The target was maleylacetoacetate isomerase from Halomonadaceae.

Target sequence: MILHDYFRSSSAFRVRIALNIKGIGYETKVQDLDQQSNRSKGYLRVNGFGLIPALEDGEVRIAQSGAIIEYLEEKYSSPALLPLDPAGRARVRSLFYQIVCDTHPLTTRRVASYLQQNINATQNDVSMWKLAWLRDGLMGMEEVLASNSTGDFCHGNQPTLADIGLAPQVYSALSLGLRLDDMPTVSRIYSMCLELPAFQRAHPDNC

Starting minibinder sequence: MLEELKKLYKKAAKRGNEEDWLGLFRIKRIYEKYKENGGKDKEKVLKELREMKEEFEKTGKESAKDVIKILEKFIKELE

Modelled complex:
């Protein structure tokens, strides 16, 4: 099993966590985003979108961190990353997709580059742009996590797909200087995730 | 209880057995919350421990044996 990875990628961080929780051995192929290796003809044959992560499992080739993780969940049922009940499954996915679809894409390298190159945004403008959307997304998570369904983690007392989405996003936000003082539930869950070896080994500082 | 859990944590983390580590972590959290609550929710804790034991027994995995043994000890202490 091969993961096309870059250690600073929030989306690849999600897949590293999932592989570690499942206890799945994998080979890392580094796609250096700083050198645009993800746009090479060789990589585009693996993933035509030119984005990371991508997973190769024999002849199966999968892009999108969510699709990769759901593939792993179906192939390796334990430990489960989704609850059994339909409402719980929907809640976990909803929390994950609030990060993956509505928060993270606004903060990506390619959006920042477009703003600088085509809108004449300064580096400070880009930082404020990213912080605004990170704050908006994480405050939304905080509001939803004010729920009896929230436990030690986003949904109950075990990590789920929701935590796999949340923890990499919080790491990215903290790296940009976002304060979590008004997000006590998000902050608590992030700290809880960092106690788990699967999250520690996937952490960019340990790659 | 906590010292035995810590020892098993290190073994599970060193082996890279994330399922066992997650099981032991859940037991640790249940124990910590039970102690922090002054032992008030004993019946709720017993229900959770018994459900967790059934979950791990259904896996049939050799690796689940340490988790099951700790669950049995904890259940017995509360009964």
């Amino acid at each position: 099993m091969i993961l096309h990875d870059y250690f600073r990628s929030s989306s690849a961080f999600r897949v590293r966590i999932a592989l570690n929780i499942k206890g799945i051995g994998y080979e890392t192929k580094v796609q250096d985003l700083d050198q645009q290796s993800n746009r090479s003809k060789g990589y585009l044959r693996v993933n035509g979108f030119g984005l990371i992560p991508a997973l190769e499992d024999g002849e199966v080739r999968i892009a999108q961190s969510g699709a990769i993780i759901e593939y792993l969940e179906e192939k390796y049922s334990s430990p489960a990353l989704l609850p059994l009940d339909p409402a719980g499954r929907a809640r976990v996915r909803s929390l994950f997709y609030q990060i993956v679809c509505d928060t993270h894409p606004l903060t990506t390298r390619r959006v920042a580059s477009y703003l600088q190159q085509n809108i004449n945004a300064t580096q400070n403008d880009v930082s404020m742009w990213k912080l605004a959307w990170l704050r908006d997304g994480l405050m939304g998570m905080e509001e939803v996590l004010a729920s009896n369904s929230t436990g030690d983690f986003c949904h109950g007392n075990q990590p789920t797909l929701a935590d796999i989405g949340l923890a990499p996003q919080v790491y990215s936000a903290l790296s940009l200087g976002l304060r979590l003082d008004d997000m006590p539930t998000v902050s608590r869950i992030y700290s809880m995730c960092l106690e788990l070896p699967a999250f520690q080994r996937a952490h960019p500082d340990n790659c | 209880m906590l010292e035995e859990l810590k020892k098993l944590y290190k073994k599970a983390a060193k082996r890279g057995n994330e399922e066992d580590w997650l099981g032991l972590f859940r037991i640790k959290r249940i124990y910590e919350k039970y102690k922090e609550n002054g032992g008030k929710d004993k019946e709720k804790v017993l229900k959770e421990l018994r459900e967790m034991k059934e979950e791990f027994e259904k896996t049939g995995k050799e690796s689940a044996k340490d988790v099951i043994k700790i669950l049995e000890k904890f259940i017995k202490e509360l009964e």

No binding measurements entered this work, and every structure and outcome described was a computed prediction.

Round 1 combined p.Leu22Phe, p.Glu48Val and p.Lys61Gln in the binder. Leu22, on helix 2, had rested against target Pro79, Pro159 and Leu196, while Glu48 on helix 3 and Lys61 in a loop had only grazed target Asn157 and Ser78, respectively. Predicted binding was far weaker than for the starting design, which remained the parent. No reliable complex was obtained. A rigid aromatic ring may have overfilled the leucine's nonpolar site, although the three replacements could not be separated.

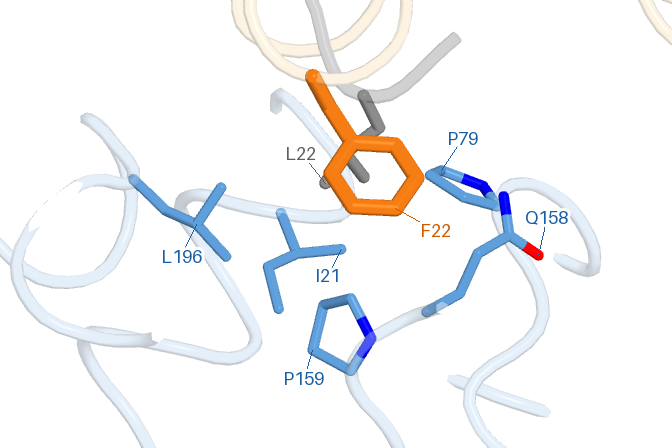
Binder p.Leu22Phe near target Pro79, Pro159 and Leu196, with the old side chain in gray, the new one in orange and target residues in blue. The close-ups each come from a single predicted structure, whose polar contacts are dashed; the text goes by what most predictions agree on, which may be fewer bonds.

In round 2, p.Phe25Trp enlarged a helix 2 side chain that had lain against target Phe153, Met192, Glu195 and Leu196. The replacement was predicted to diminish binding sharply and was discarded. The variant could not be placed on the target with confidence, suggesting that the indole was too broad for this largely hydrophobic patch.

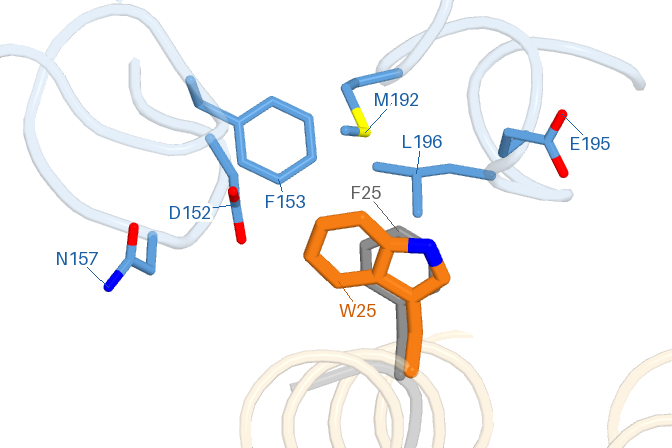
Binder p.Phe25Trp with target Phe153, Met192, Glu195 and Leu196.

Round 3 introduced p.Glu18Asp, p.Glu19Leu and p.Leu22Trp, all on helix 2. Glu18 had touched target Asn20, Ile21 and Ala198 and formed a salt bridge with Arg201. Glu19 had hydrogen-bonded to target Ser78 and touched Pro79, which also adjoined binder Leu22. The variant ranked far worse than the parent, and its binding mode was unresolved. The shorter reach of aspartate, the loss of a hydrogen-bonding group and the bulk of tryptophan were all plausible causes.

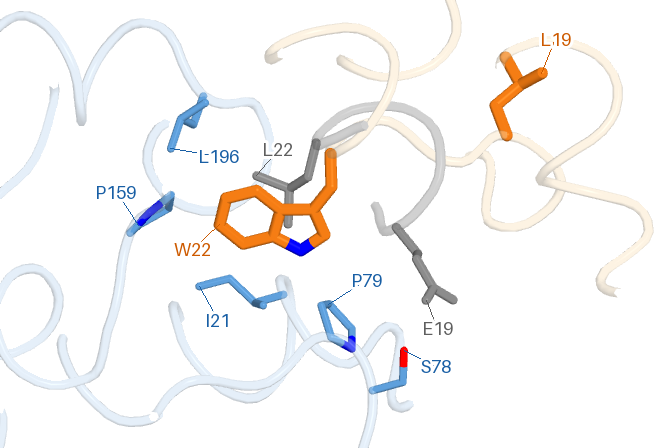
Binder p.Leu22Trp and p.Glu19Leu with target Ile21, Ser78, Pro79, Pro159 and Leu196.

Round 4 tested p.Glu48Arg, reversing the charge of the helix 3 residue that had brushed target Asn157. This was expected to reduce affinity, and the parent was retained. Arg48 made the same marginal contact, so the contacts did not account for the decline.

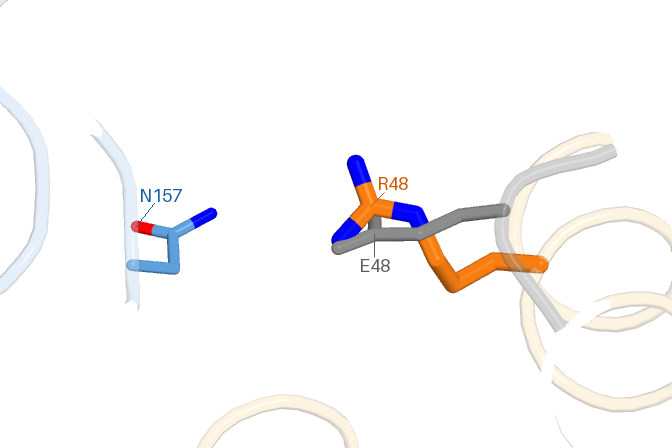
Binder p.Glu48Arg beside target Asn157.

In round 5, p.Glu18Ile removed the carboxylate that had paired with target Arg201, from a side chain also in contact with Asn20, Ile21 and Ala198. Predicted binding was much weaker, and the replacement was dropped. No dependable arrangement of the two proteins emerged. Leaving Arg201 without a partner probably contributed, and the β-branched isoleucine may also have fitted poorly on this helix.

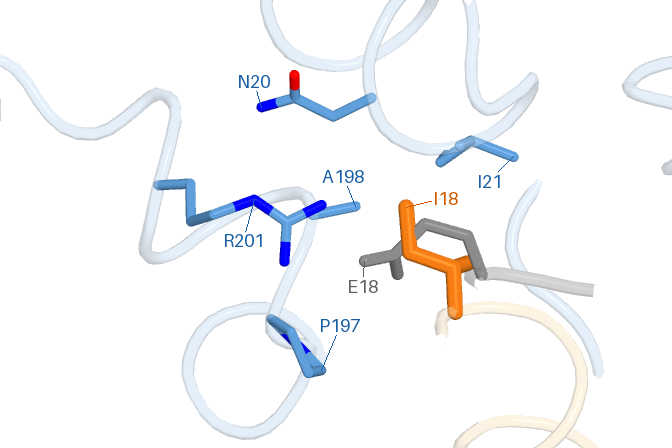
Binder p.Glu18Ile with target Asn20, Ile21, Ala198 and Arg201.

Round 6 examined p.Phe25Leu, at the residue that had covered target Phe153, Met192, Glu195 and Leu196. The variant ranked far below the parent and gave no trustworthy model of the complex. Taken with the tryptophan result, this implied that hydrophobicity alone was insufficient and that the site favored the size and flat shape of a phenyl ring.

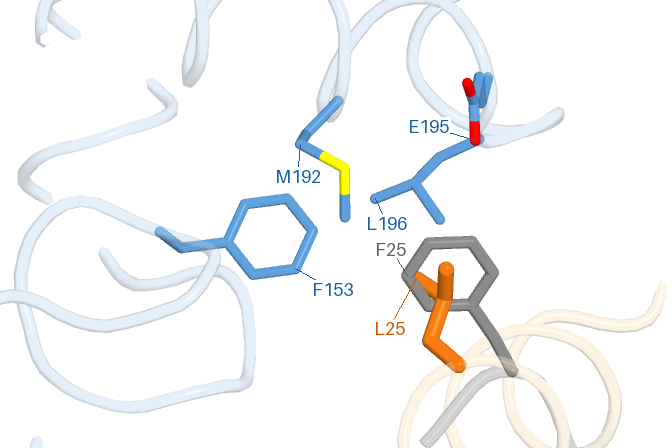
Binder p.Phe25Leu with target Phe153, Met192, Glu195 and Leu196.

Round 7 placed three aromatic residues along helix 2 through p.Leu22Tyr, p.Arg29Phe and p.Lys33Tyr. Leu22 had contacted target Pro79, Pro159 and Leu196. Arg29 and Lys33 had both formed salt bridges with target Asp152, and Arg29 had also lain against Met192. The combination was expected to reduce affinity greatly and was rejected. Its position on the target was uncertain. Loss of the positive charges around Asp152 and crowding at position 22 could each have been responsible.

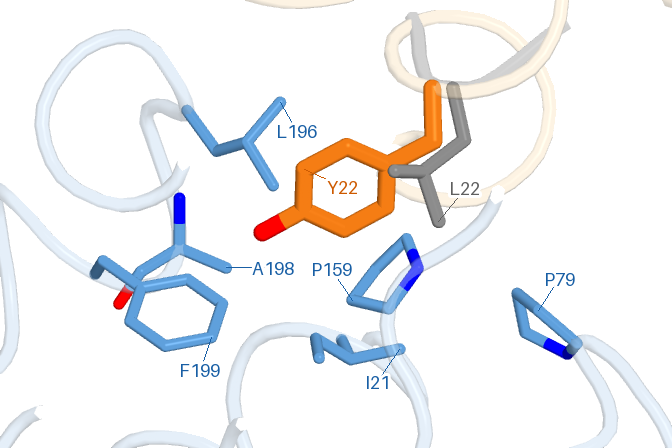
Binder p.Leu22Tyr, overlaid on the parent's pose, with target Ile21, Pro79, Pro159 and Leu196.

In round 8, p.Lys33Gly removed the lysine side chain that had paired with target Asp152. Predicted binding was weaker, so Lys33 stayed. Gly33 had no persistent contact, and binder Arg26 left target Gln158 to touch Asn157 and form its own salt bridge with Asp152. That rearrangement apparently did not make up for the lost lysine, and glycine may also have destabilized the helix.

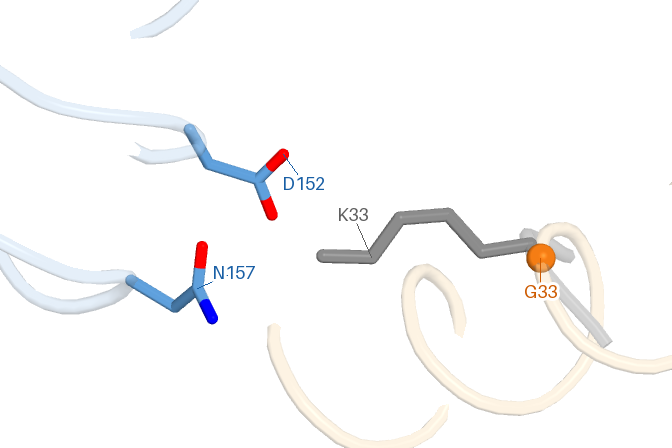
Binder p.Lys33Gly with target Asp152 and Asn157.

Round 9 made the replacement p.Arg26Met on helix 2, where arginine had leaned against target Gln158 and hydrogen-bonded to it. Predicted binding was essentially unchanged, and the parent was kept. Met26 still touched Gln158 but lacked the hydrogen bond. Elsewhere, binder Tyr9 gained a hydrogen bond to the backbone of target Glu195, Ala13 reached target Pro197 and Trp21 reached target Ala198, while binder Glu19 lost target Ser78 and Pro79. These shifts may have offset one another, and a positive charge at position 26 appeared dispensable.

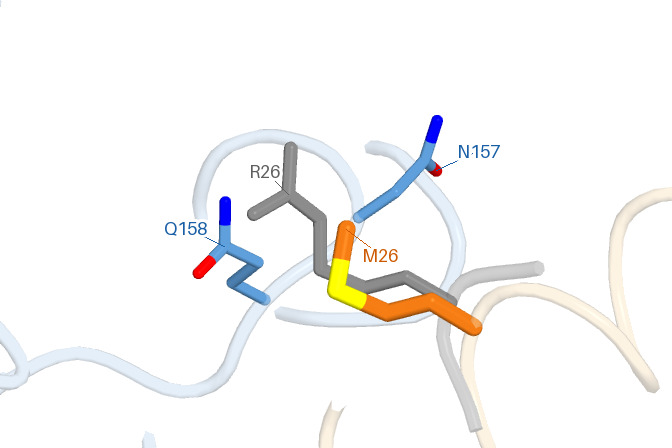
Binder p.Arg26Met with target Asn157 and Gln158.

Round 10 brought together p.Lys6Glu on helix 1, p.Ile30Leu on helix 2 and p.Val67Ile on helix 4. None of the original residues had maintained contact with the target. The set was predicted to diminish binding severely and was not adopted. No credible complex was found, a result that the contacts could not explain. An effect on the binder's own fold was possible.

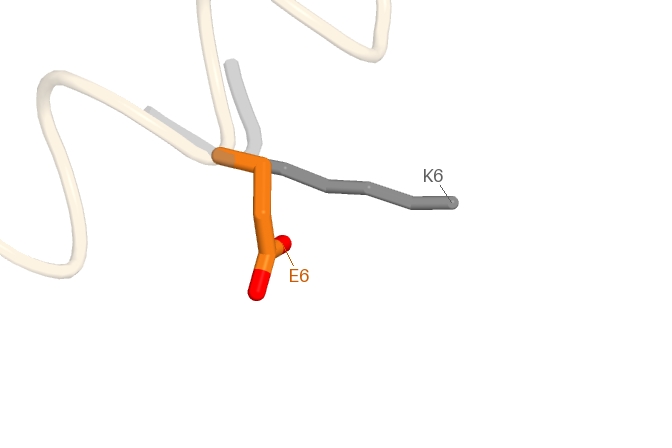
Binder p.Lys6Glu, with no target residue near enough to be drawn.

In round 11, p.Arg26Asp put a short acidic side chain in place of the arginine bonded to target Gln158. The variant ranked far worse and was set aside, with no well-defined binding mode. Because neutral methionine had been tolerated, loss of the positive charge was an unlikely explanation. Aspartate may instead have been too short to lie against Gln158, or have been repelled by nearby target Asp152.

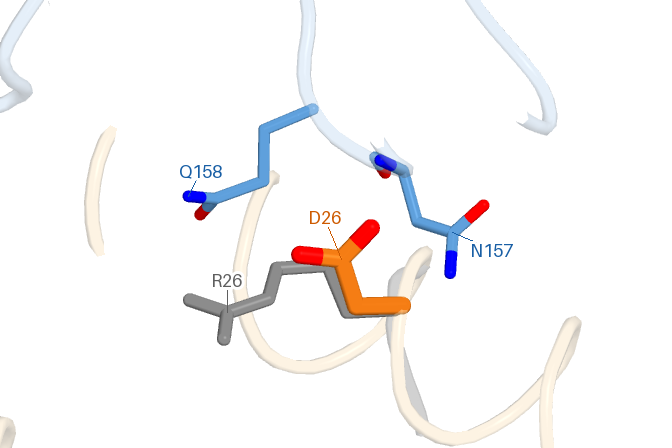
Binder p.Arg26Asp, overlaid on the parent's pose, with target Asn157 and Gln158.

Round 12 tested p.Glu55Arg at a helix 3 position that had made only glancing contact with target Gln158. No appreciable change in affinity was expected, and the parent stood. Arg55 formed no lasting contact. Binder Tyr9 hydrogen-bonded to the backbone of target Glu195, and binder Arg26 moved from target Gln158 to Asn157 and a salt bridge with Asp152. Position 55 therefore seemed peripheral, and Arg26 seemed able to exchange partners at little cost.

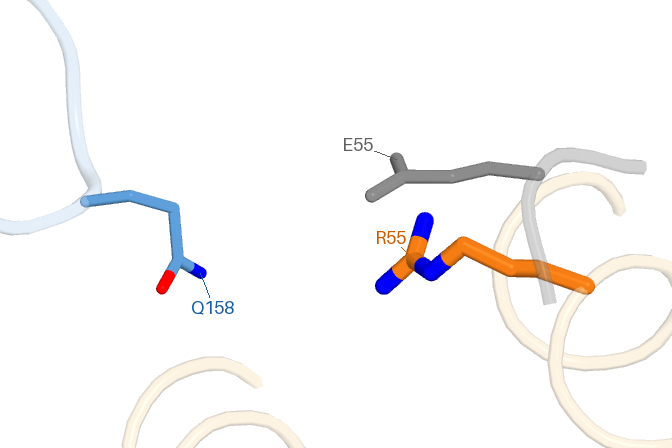
Binder p.Glu55Arg beside target Gln158.

Round 13 combined p.Glu18Leu, p.Trp21His and p.Arg26Ser on helix 2. Glu18 had paired with target Arg201, Trp21 had rested on target Pro197, and Arg26 had bonded to target Gln158. Predicted binding was far weaker, and none of the three was retained. The modelled placement was unreliable. Removing a salt bridge while shrinking two other contact residues probably cost too much, but the share of each replacement was unknown.

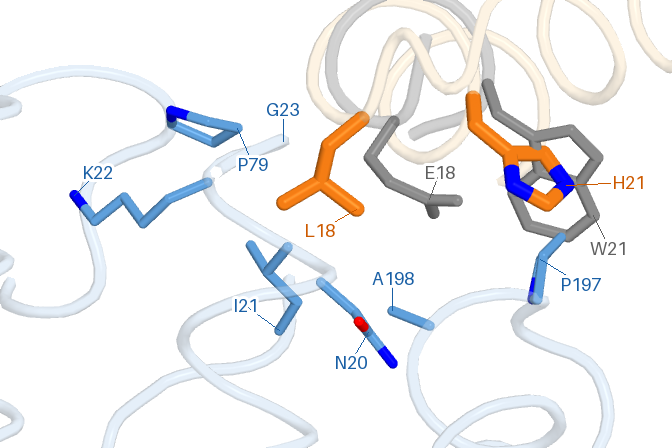
Binder p.Glu18Leu and p.Trp21His, overlaid on the parent's pose, with target Asn20, Ile21, Pro197 and Ala198.

Round 14 comprised p.Ala13Asp, p.Glu18Met and p.Arg26Gln. Ala13, on helix 1, had lacked a stable target contact. Glu18 had engaged target Asn20, Ile21, Ala198 and Arg201, and Arg26 had engaged target Gln158. Together, the replacements were predicted to boost binding, and this variant became the parent. Asp13 touched target Pro197 and took over the salt bridge with Arg201. Met18 lay against target Ile21 and Ala198, and Gln26 preserved both the contact and the hydrogen bond with Gln158. Supplying the acid from helix 1 may have freed position 18 for a nonpolar side chain, whereas the isoleucine and leucine variants had offered Arg201 no substitute partner. No replacement could be credited individually.

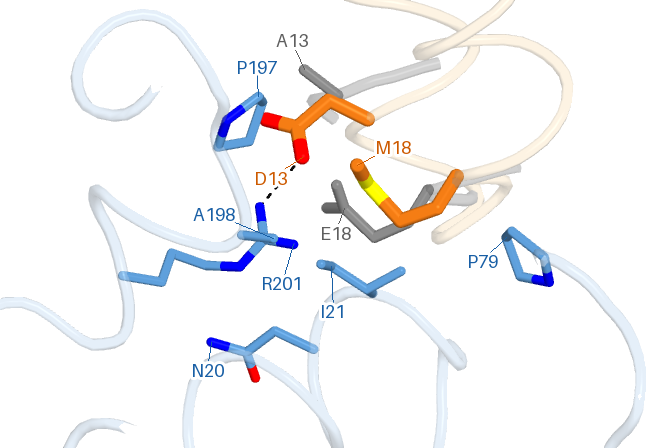
Binder p.Glu18Met and p.Ala13Asp with target Ile21, Pro197, Ala198 and Arg201.

In round 15, p.Phe25Met was made in the new parent, replacing the ring that had contacted target Phe153, Met192, Glu195 and Leu196. A large reduction in affinity was expected, and phenylalanine was kept. As with tryptophan and leucine, the complex could not be modelled convincingly. A flexible thioether chain presumably could not reproduce the broad, flat contact of the phenyl ring.

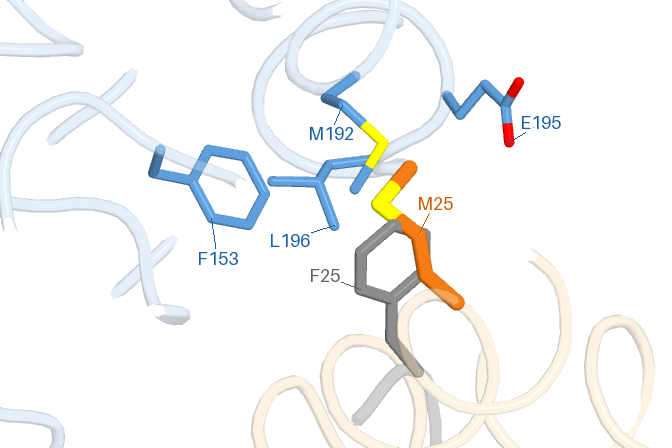
Binder p.Phe25Met with target Phe153, Met192, Glu195 and Leu196.

Round 16 introduced p.Trp21Tyr. In the parent, this helix 2 tryptophan had lain against target Leu196 and Pro197. The variant ranked better and was adopted as the parent. Tyr21 kept the same partners, and binder Gln26 gained a contact with target Asn157. Aromatic faces associate well with proline rings, and the smaller tyrosine may have preserved that interaction while letting the helix settle more closely.

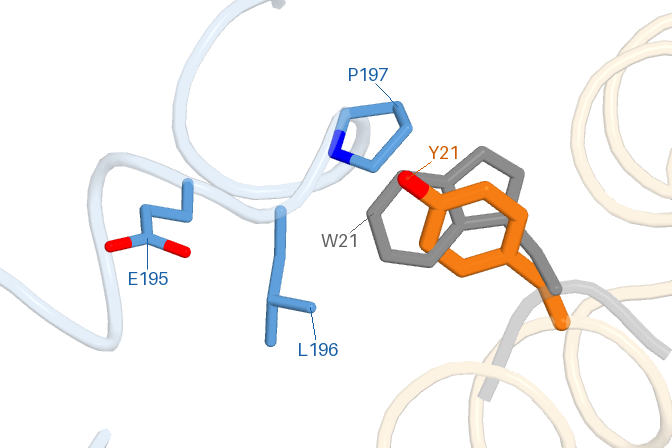
Binder p.Trp21Tyr with target Glu195, Leu196 and Pro197.

In round 17, p.Tyr9Met altered a helix 1 residue that had no consistent target contact in the parent. Predicted binding was stronger, and the replacement was carried forward. Met9 likewise made no sustained contact, so the interface offered no direct explanation. A change in packing within the binder was one possibility.

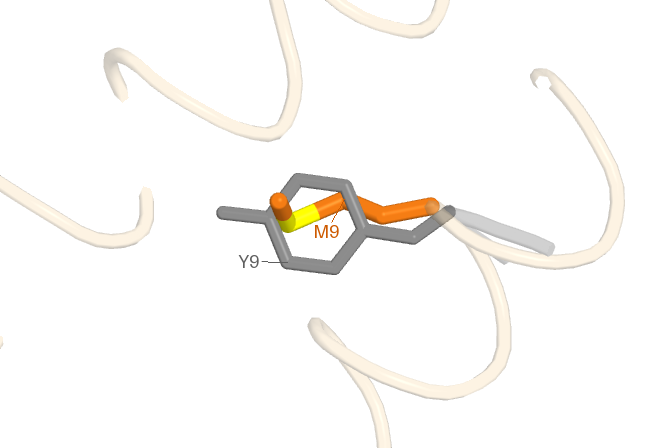
Binder p.Tyr9Met, with no target residue within drawing range.

Round 18 combined p.Arg15Glu, p.Met18Gln and p.Gln26Arg. Arg15, on helix 1, had not engaged the target steadily. Met18 had touched target Ile21, and Gln26 had touched target Asn157 and hydrogen-bonded to Gln158. The variant ranked worse than the parent and was discarded. Glu15 stayed out of the interface, Gln18 still met Ile21, and Arg26 touched Gln158 without the hydrogen bond or the Asn157 contact. Those losses, or a polar amide against Ile21, may have contributed, although the charge reversal at position 15 could not be excluded.

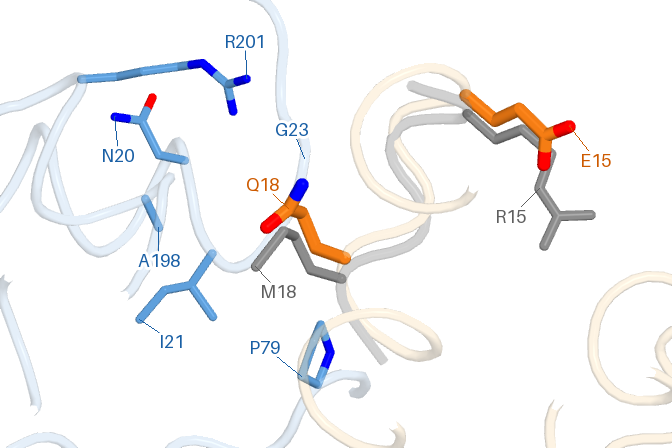
Binder p.Met18Gln and p.Arg15Glu with target Asn20, Ile21, Ala198 and Arg201.

The best design overall came from round 17 and carried p.Tyr9Met, p.Ala13Asp, p.Glu18Met, p.Trp21Tyr and p.Arg26Gln. It ranked far better than the starting design, and its interface was predicted with confidence.

Final minibinder sequence: MLEELKKLMKKADKRGNMEDYLGLFQIKRIYEKYKENGGKDKEKVLKELREMKEEFEKTGKESAKDVIKILEKFIKELE

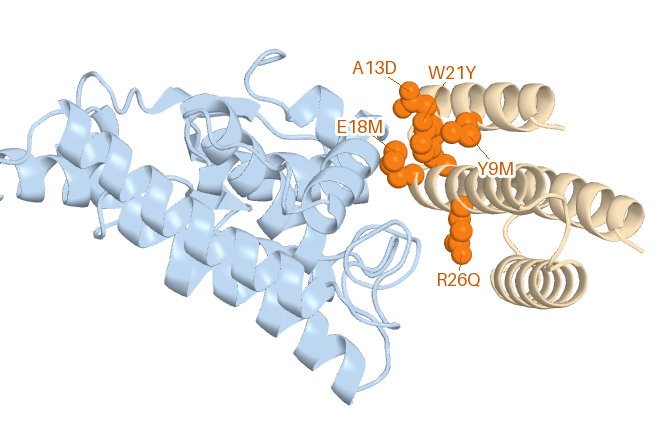
The final complex, with the target in pale blue, the binder in pale orange and side chains that differ from the start as orange spheres.

The predictions favored a binder whose second helix presented a closely fitted nonpolar center to this target. Phe25, against target Phe153, Met192, Glu195 and Leu196, tolerated none of the three alternatives tried. Leu22, against target Pro79, Pro159 and Leu196, appeared best left aliphatic, although aromatic residues were tested there only in combinations. Tyrosine was preferred to tryptophan at position 21, beside target Pro197, and methionine at position 18 covered target Ile21 in a design where Asp13 paired with target Arg201.

Around that center, the models favored complementary polar groups: basic residues at positions 29 and 33 for target Asp152, and a long, nonacidic side chain at position 26 for target Gln158, with glutamine supplying a hydrogen bond. Glu19 retained its hydrogen bond to target Ser78. The predictions argued against changing the ring at position 25, adding bulk at 22, placing aspartate at 26, or leaving target Arg201 or Asp152 short of charged partners. Positions with little or no target contact also mattered, with methionine favored at 9 and arginine disfavored at 48.